# How a two-helix minibinder meets GrpE: questions and answers

Which residue gives this site its character? It is a single leucine on the target, which four nonpolar side chains of the starting binder surround. The target is protein GrpE from Thermoactinomycetaceae, a partner of the Hsp70 chaperone DnaK. The binder is a minibinder of 63 residues: two helices joined by a short loop.

Target sequence: MTSKEMNHDQEPRRPVTARELRKAKEARKKLKQEHQEKQGGVDEEEVAQGQEEPVHTPETSSNSTEEQEPAEEQGAGEGEQVLPENPELVFQLLEEQLEKAKEEAAKWKRESEENEERVHRVTAELENFRRRAKKDREESVRYAAVPLVESLLPALDNLERALEAGADSEDAKSLHQGVEMVYRQLLQSLETHGLSQIEAKGQPFNPHEHDAVMEVEVDGVDSGMVVEELQKGYRYKDRVIRPSMVKVSS

Starting binder sequence: GDDEDRRRLRRIYRALSAAANQLIAVAGQVDDEEIAEFLIELADKLKDLMRQVREFMKKIAEE

A model of the two together, with the target as the first chain:
């Protein structure tokens, strides 16, 4: 049934039967189920990172070894002579080893401090991300109906256009009253769910709520005032979903 | 005159048709059955009004 978008003849569409509506809802329900099944491609970043590498392994901080002098015992394999290395040379080698060990300890200390700062920064960034994600989720739920409400605004606009065409005869008055009743029913239902109209005429121009499409000179009116509303604007709860189109004074 | 009335009635007819079509389209997208039925009911009322407009246009044409 690809002809849902039959060309816009001027012929009115026939009413949708309850059976057709039920079929459409079943089709949407199947699509929704297929979409949910496909979202198994999860991603929850395990940010725990489980790497605690720079935990304080106490490396060798210089636990004091007792100040024992090296024993003079000589191992075998070096001949009959005691191979006393020159005591001054042995001391130099030990000093070099100690200096290298200090340099390595300082290097690892610097790297540990840099890693701690890095962990601290990443943790703060994660916390900021989580807070932002929570806020975004709460706003998404609060305003989930905005696309639906936006899709109904053209219907309100068209009903207003029909009402503005006027009612000059007795036959036209009955028609006008019928249109007004449908308009009021739709508008009141939307207002019960959080829609409200933006005030425009007589207000100072506010670019967050009004879209100025014309400027006009009006005697006795200060510059920057809304003098006429050309298209009504609306808010849903606290969000402007469409600004009013207005003429402003210059 | 009759020409102005006819043009006004055509504008009204097109506005009502557009509104009814939009209500029906949104009703097909809505998961909530009560909301969908409400929108369809309003669209049906608009179609009744469109029939009245067509009858007024016929009345003017017969003169």
């Amino acid at each position: 049934m690809t002809s849902k978008e039959m060309n816009h003849d001027q012929e009115p569409r026939r009413p949708v039967t309850a059976r057709e509506l039920r079929k459409a809802k079943e089709a949407r329900k199947k699509l929704k189920q297929e979409h949910q099944e496909k979202q198994g491609g999860v991603d929850e970043e395990e940010v725990a990172q489980g790497q605690e590498e720079p935990v304080h392994t106490p490396e060798t901080s210089s636990n004091s070894t007792e100040e024992q002098e090296p024993a003079e015992e000589q191992g075998a394999g070096e001949g009959e002579q005691v191979l006393p290395e020159n005591p001054e040379l042995v001391f130099q080698l030990l000093e070099e080893q100690l200096e290298k060990a200090k340099e390595e300890a300082a290097k690892w200390k610097r790297e540990s401090e840099e890693n701690e700062e890095r962990v601290h920064r990443v943790t703060a960034e994660l916390e900021n991300f989580r807070r932002r994600a929570k806020k975004d989720r709460e706003e998404s739920v609060r305003y989930a109906a905005v696309p639906l409400v936006e899709s109904l605004l053209p219907a309100l606009d068209n009903l207003e256009r029909a009402l503005e065409a006027g009612a000059d005869s007795e036959d036209a008055k009955s028609l006008h009253q019928g249109v007004e009743m449908v308009y009021r029913q739709l508008l009141q239902s939307l207002e019960t769910h959080g829609l409200s109209q933006i005030e425009a005429k007589g207000q100072p121009f506010n670019p967050h709520e009004h879209d100025a499409v014309m400027e006009v000179e009006v005697d006795g009116v200060d510059s920057g005032m809304v003098v006429e509303e050309l298209q009504k604007g609306y808010r849903y709860k606290d969000r402007v979903i469409r600004p009013s189109m207005v003429k402003v004074s210059s | 005159g009759d020409d102005e009335d006819r043009r006004r009635l055509r504008r009204i007819y097109r506005a009502l048709s557009a509104a009814a079509n939009q209500l029906i389209a949104v009703a097909g997208q809505v998961d909530d059955e009560e909301i969908a039925e409400f929108l369809i009911e309003l669209a049906d009322k608009l179609k009744d009004l469109m029939r009245q407009v067509r009858e007024f246009m016929k009345k003017i044409a017969e003169e």

That leucine is the target's Leu175, and the binder's Ile12, Leu49, Val53 and Phe56 all pack on it. Nearby, the binder's Arg8 and Lys59 form salt bridges with the target's Asp168 and Asp171. Around the binder's loop the target turns basic, with Lys25 and Lys29.

Structures and outcomes here are both computed: they report how a prediction model sees the interface, not what a laboratory has measured.

## Across both helices

What happens with methionine in place of Leu16 (helix 1) and isoleucine in place of Phe38 (helix 2)?

Result: predicted binding is far weaker, and the best design so far, still the starting one, stands. Leu16 had packed on the target's Val179 and Phe38 on its Ser189. The mutant has no reliable predicted placement, so its contacts can't explain the loss.

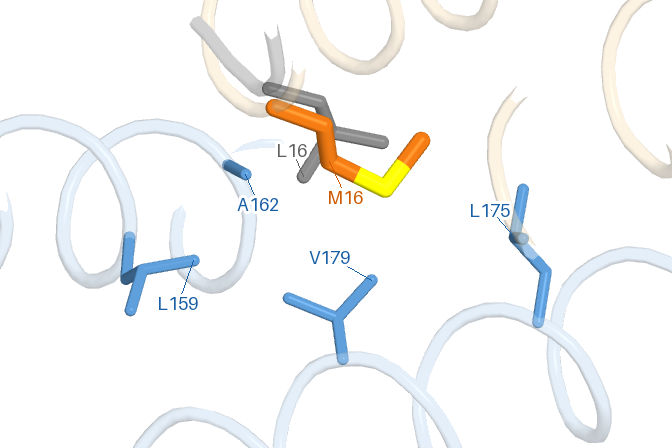
Methionine in place of Leu16, with the old side chain gray, the new one orange and target residues Leu159, Ala162, Leu175 and Val179 blue. Here and below, any dashes link polar atoms that lie close in one sampled model; the text counts only contacts that most of the models share.

What do methionine in place of Asp44 and arginine in place of Lys47, both on helix 2, do?

Result: computed binding is essentially unchanged, and the best design so far is kept. Neither position holds a steady target contact before or after, which probably explains the indifference.

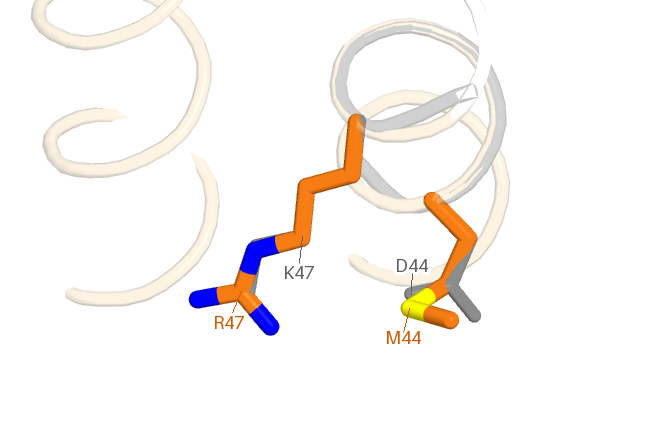
Arginine in place of Lys47 and methionine in place of Asp44, the old binder laid onto the new pose; no target residue is close enough to be drawn.

How does the interface take arginine in place of Ile12 (helix 1) and aspartate in place of Leu39 (helix 2)?

Result: the modelled interface deteriorates sharply, so neither substitution is carried forward. Ile12 had packed on the target's Ala165 and Leu175, and Leu39 on its Leu152. The model no longer places the binder with confidence. A likely reason is that both substitutions put charge against nonpolar surface.

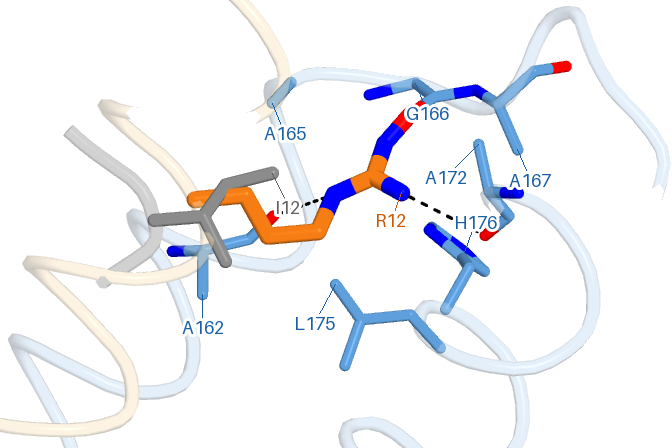
Arginine in place of Ile12, near target residues Ala162, Ala165, Gly166, Ala167, Ala172, Leu175 and His176.

## Along the first helix

What follows from phenylalanine in place of Leu16 and arginine in place of Ala19?

Result: a large drop in affinity is expected, and the best design so far remains. Leu16 had packed on the target's Val179, and Ala19 on its Ala155 and Leu159. No dependable pose replaces these contacts. Both new side chains are much larger, so crowding is a plausible cause, though the pair can't be separated.

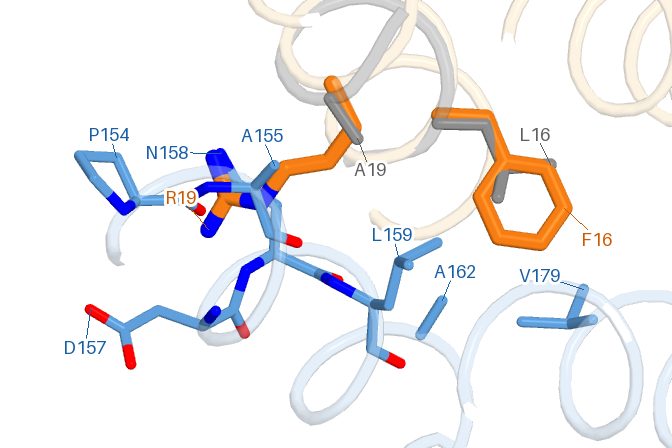
Phenylalanine in place of Leu16 and arginine in place of Ala19, the mutant laid onto the earlier design's pose, with target residues Pro154, Ala155, Asp157, Asn158, Leu159, Ala162 and Val179.

What about threonine in place of Ala18 and phenylalanine in place of Ala27, near the helix's end?

Result: this mutant is expected to reduce affinity, and it is set aside. Thr18 now packs on the target's Asn158, which Ala18 only grazed, and Phe27 gains packing on Lys25. The binder's Ile24 also reaches the target's Leu21. But the pose shifts: Gln22 loses its hydrogen bond to the backbone of Ser151, Leu23 its packing on Ala155, and Lys59 its salt bridge with Asp171. The new contacts apparently don't repay those losses.

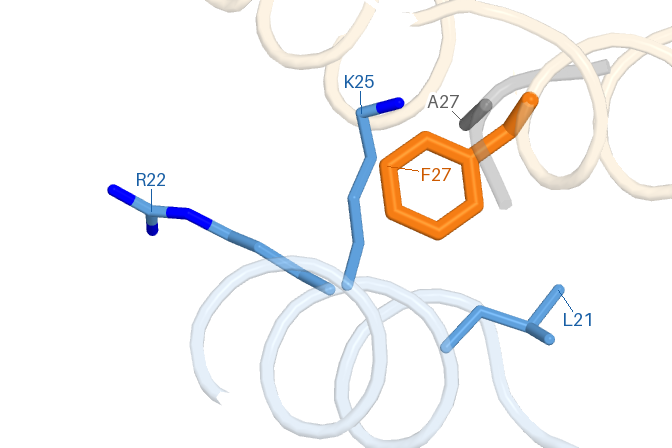
Phenylalanine in place of Ala27, near target residues Leu21, Arg22 and Lys25.

## The middle of the second helix

Do glutamate in place of Asp44 and methionine in place of Leu46 change the picture?

Result: computed binding goes down by a wide margin, and the best design so far is unchanged. Position 44 has no steady contact either way, and Met46 still packs on the target's Leu159 and Val182. Elsewhere, the binder's Ala19 loses Leu159, and its Asp5 comes near the like-charged Asp168. These modest changes don't fully account for so large a drop.

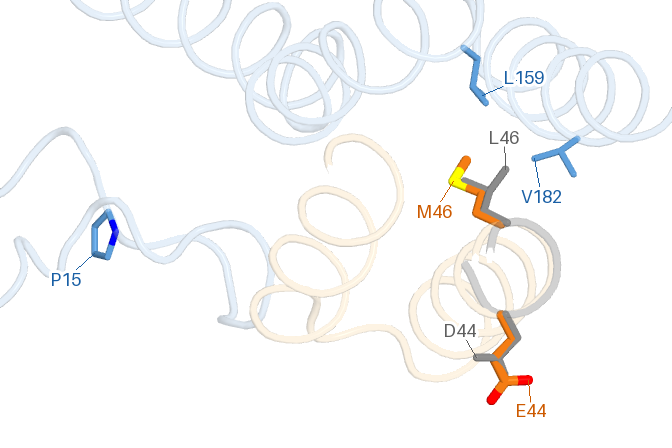
Methionine in place of Leu46 and glutamate in place of Asp44, with target residues Pro15, Leu159 and Val182.

What do tyrosine in place of Leu42 and leucine in place of Lys45 bring?

Result: predicted binding is weaker, and neither substitution is kept. Tyr42 still packs on the target's Gln185 and Leu186 and adds hydrogen bonds to the backbone of Gln185 and to Ser189, but it gives up Val182. Leu45 keeps Val182 and loses Lys45's hydrogen bond to Gln185. The pose also shifts, taking the binder's Leu49 and Phe56 off Leu175. Losing that nonpolar packing may outweigh the new polar contacts.

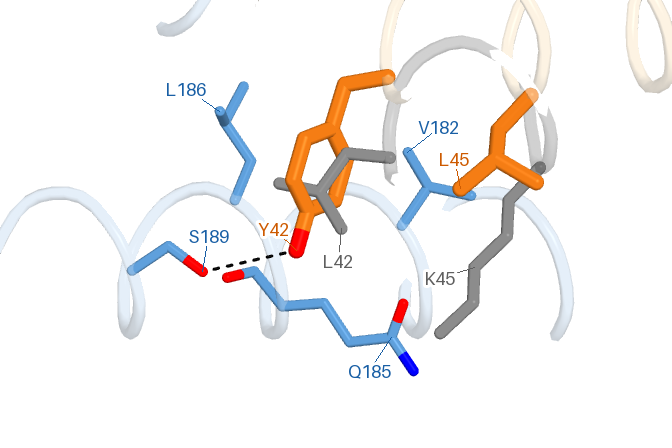
Tyrosine in place of Leu42 and leucine in place of Lys45, near target residues Val182, Gln185, Leu186 and Ser189.

## From the first helix through the loop

How does the mutant with glycine in place of Gln22 and tyrosine in place of Val26 fare?

Result: the modelled interface is far worse, and the best design so far holds. Gln22 had packed on the target's Ser151 and Ala155 and hydrogen-bonded to the backbone of Ser151; Val26 had packed on Leu148, Ser151 and Leu152. The model finds no trustworthy placement for the mutant. Glycine has no side chain to make such contacts, which may contribute.

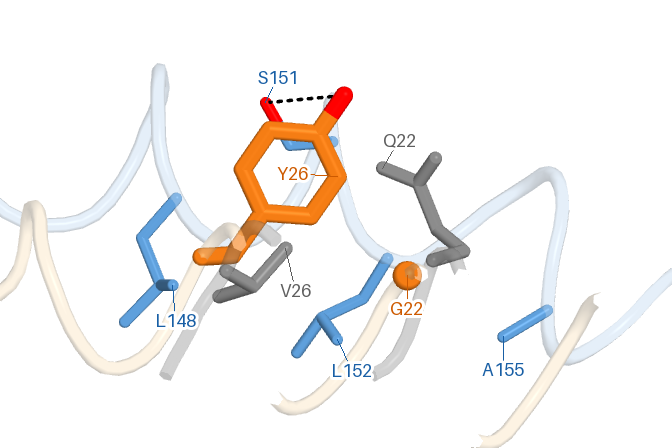
Tyrosine in place of Val26 and glycine in place of Gln22, with target residues Leu148, Ser151, Leu152 and Ala155.

What if serine stands in place of Asp32 (loop) and glycine in place of Leu39 (helix 2)?

Result: a severe loss of affinity is expected, and both substitutions are dropped. Asp32 had no steady target contact, whereas Leu39 had packed on the target's Leu152. The predicted pose is again unreliable. Removing a nonpolar side chain from a nonpolar contact is a plausible cause.

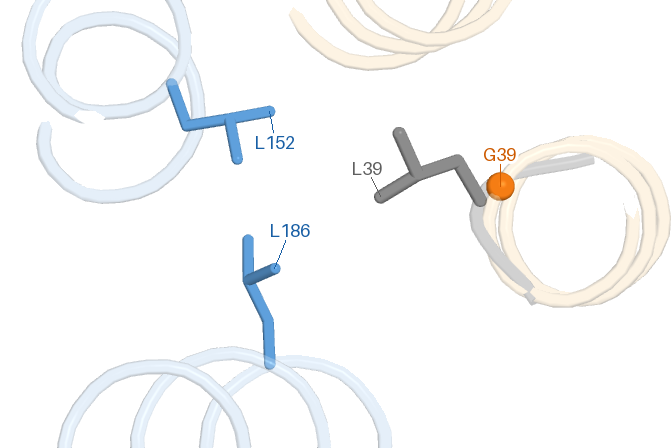
Glycine in place of Leu39, the mutant laid onto the earlier design's pose, with target residues Leu152 and Leu186.

And glutamine in place of both Tyr13 and Gly28 on helix 1?

Result: predicted binding hardly moves, so the best design so far stays. Position 13 has no steady contact in either version, and position 28 loses only a faint touch on the target's Arg28. The side chain of Gln22 trades its hydrogen bond to the backbone of Ser151 for ones to the backbone of Ala155 and to Asn158. The site seems to gain and lose little overall.

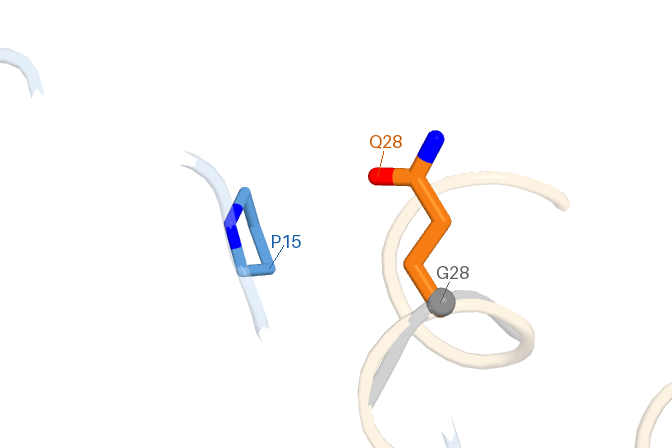
Glutamine in place of Gly28, the old binder laid onto the new pose, with target residue Pro15.

## Around the loop, beside the basic residues

What do leucine in place of Ile24 (helix 1) and threonine in place of Val30 (loop) do?

Result: computed binding goes up, and this mutant becomes the best design so far. Leu24 packs on the target's Ala18 and Leu21, where Ile24 had no steady contact. Position 30 gives up packing on Leu148, and its backbone now hydrogen-bonds to Lys25. The added nonpolar contact probably helps, though the two substitutions aren't separated.

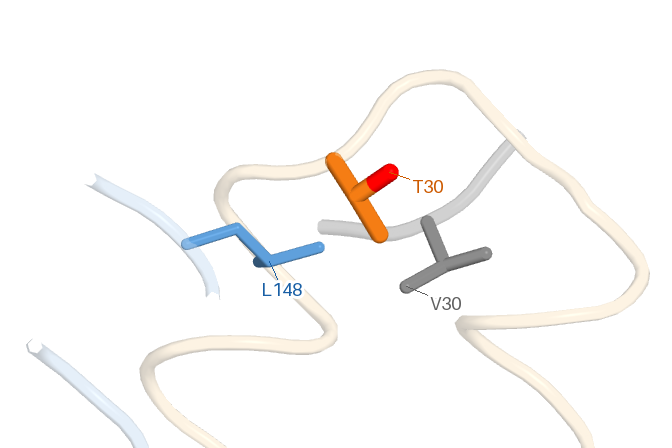
Threonine in place of Val30, near target residue Leu148.

On that design, what do threonine in place of Gln22 and glutamate in place of Gly28 do?

Result: the modelled interface improves, and both substitutions are carried forward. Thr22 keeps the packing on the target's Ala155. Glu28 packs on Leu21, and its backbone hydrogen-bonds to Lys25, where Gly28 had only brushed both residues. The binder's Glu33 also packs on Lys29. A negative charge plausibly suits this basic patch.

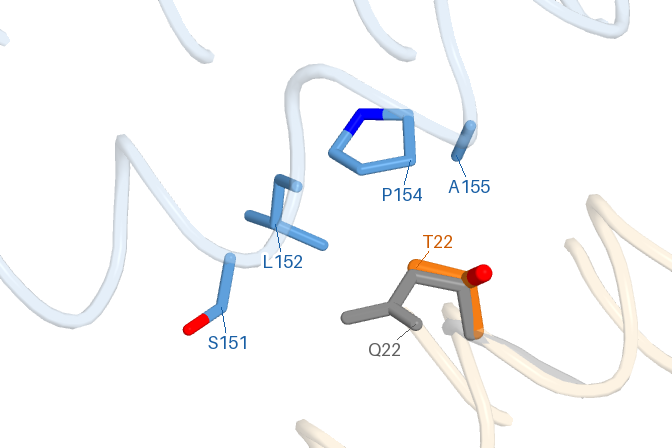
Threonine in place of Gln22, with target residues Ser151, Leu152, Pro154 and Ala155.

## Helix faces on either side of the loop

Does methionine in place of Leu23, with isoleucine in place of Phe38, alter binding?

Result: no real change is predicted, and the best design so far is retained. Met23 keeps its packing on the target's Ala155, while Ile38 loses Leu186 and only skims Ser189. Ile12 gains Ala162, but Glu33 loses Lys29 and Glu37 loses its salt bridge with Arg22. On contacts alone, a small loss would have been unsurprising.

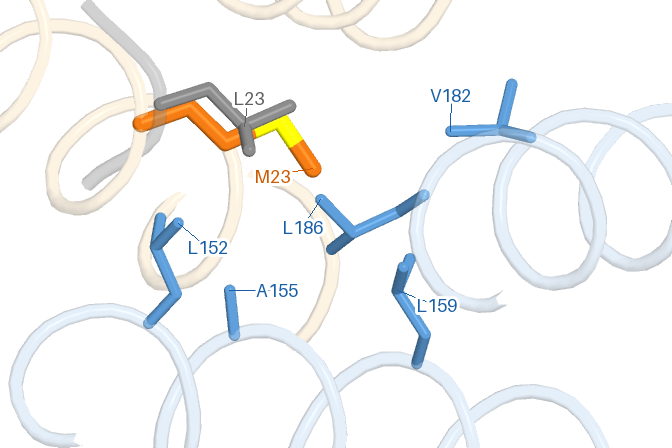
Methionine in place of Leu23, near target residues Leu152, Ala155, Leu159, Val182 and Leu186.

What about lysine in place of Leu39 and methionine in place of Phe56, both on helix 2?

Result: affinity is expected to fall steeply, and neither substitution is adopted. Lys39 loses the target's Leu152 and just brushes Leu148. Met56 packs on Leu175 and Gly178 instead of Asp171 and Ala172, in a different overall pose. A charged side chain fits poorly against a nonpolar contact, a likely part of the loss.

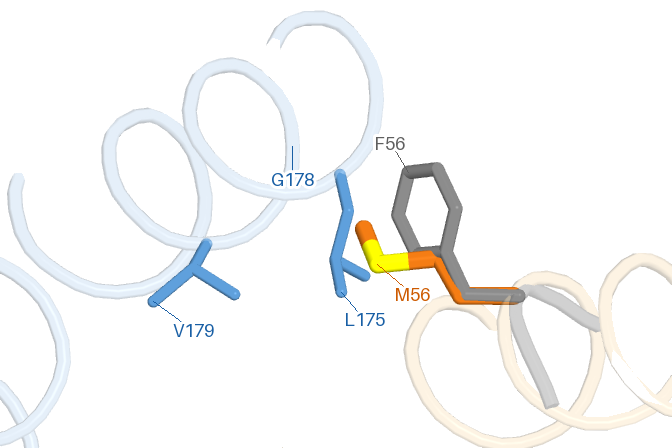
Methionine in place of Phe56, the old binder laid onto the new pose, with target residues Leu175, Gly178 and Val179.

## The start and middle of the first helix

What do arginine in place of Asp5 and asparagine in place of Ala15 do?

Result: predicted binding is stronger, and the mutant replaces the best design so far. Arg5 makes only a passing touch on the target's Ser169. Asn15 keeps Ala15's packing on Asn158 and Ala162 and adds Arg161, while Ile12 regains Leu175. A polar side chain plausibly suits Asn158 and Arg161, but the shares of the two substitutions are unknown.

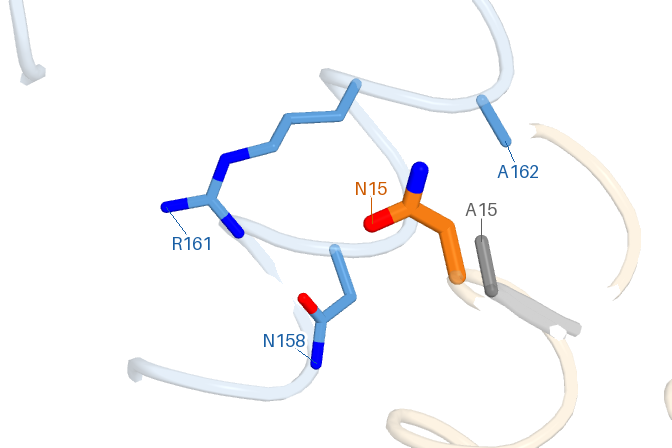
Asparagine in place of Ala15, with target residues Asn158, Arg161 and Ala162.

This last mutant is the overall best, and its predicted gain over the starting design is large. It carries Arg5, Asn15, Thr22, Leu24, Glu28 and Thr30.

Final binder sequence: GDDERRRRLRRIYRNLSAAANTLLAVAEQTDDEEIAEFLIELADKLKDLMRQVREFMKKIAEE

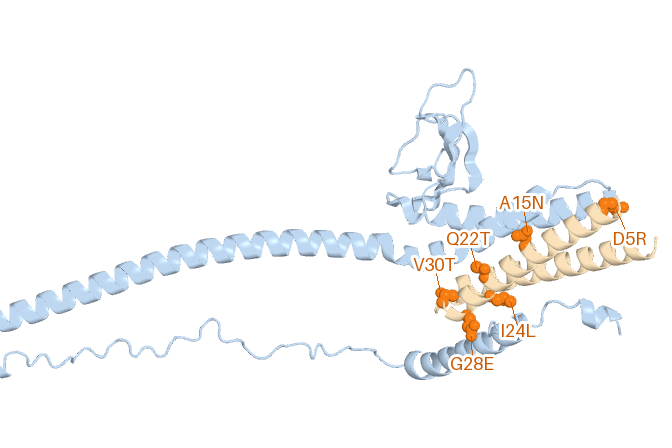
The whole final complex, target pale blue and binder pale orange, with side chains that differ from the start as orange spheres.

## What does this target want from a binder?

The predictions favor a nonpolar core. Leu39 is the clearest case: aspartate, glycine and lysine there all go with large predicted losses, though always beside a second substitution. Leu16 also looks demanding, since mutants with methionine or phenylalanine both fall far. Ile12, Val26 and Leu46 are best left alone on the present evidence, each tested once and in a pair. Leu49, Val53 and Phe56 pack around the target's Leu175; the first two were never varied.

Near the loop, the predictions favor leucine at 24 and glutamate at 28, facing the target's Leu21 and Lys25. In the final model, the binder's Glu37 and Asp44 also form salt bridges with Arg22. At the other end, Arg8 and Lys59 pair with the target's Asp168 and Asp171.

Some positions look forgiving. Threonine at 22 and asparagine at 15 both sit in improved mutants, and isoleucine at 38 is tolerated in one pair but not in another.

What should be avoided? Chiefly, charge against the nonpolar core, and substitutions that shift the whole pose for the sake of one new contact.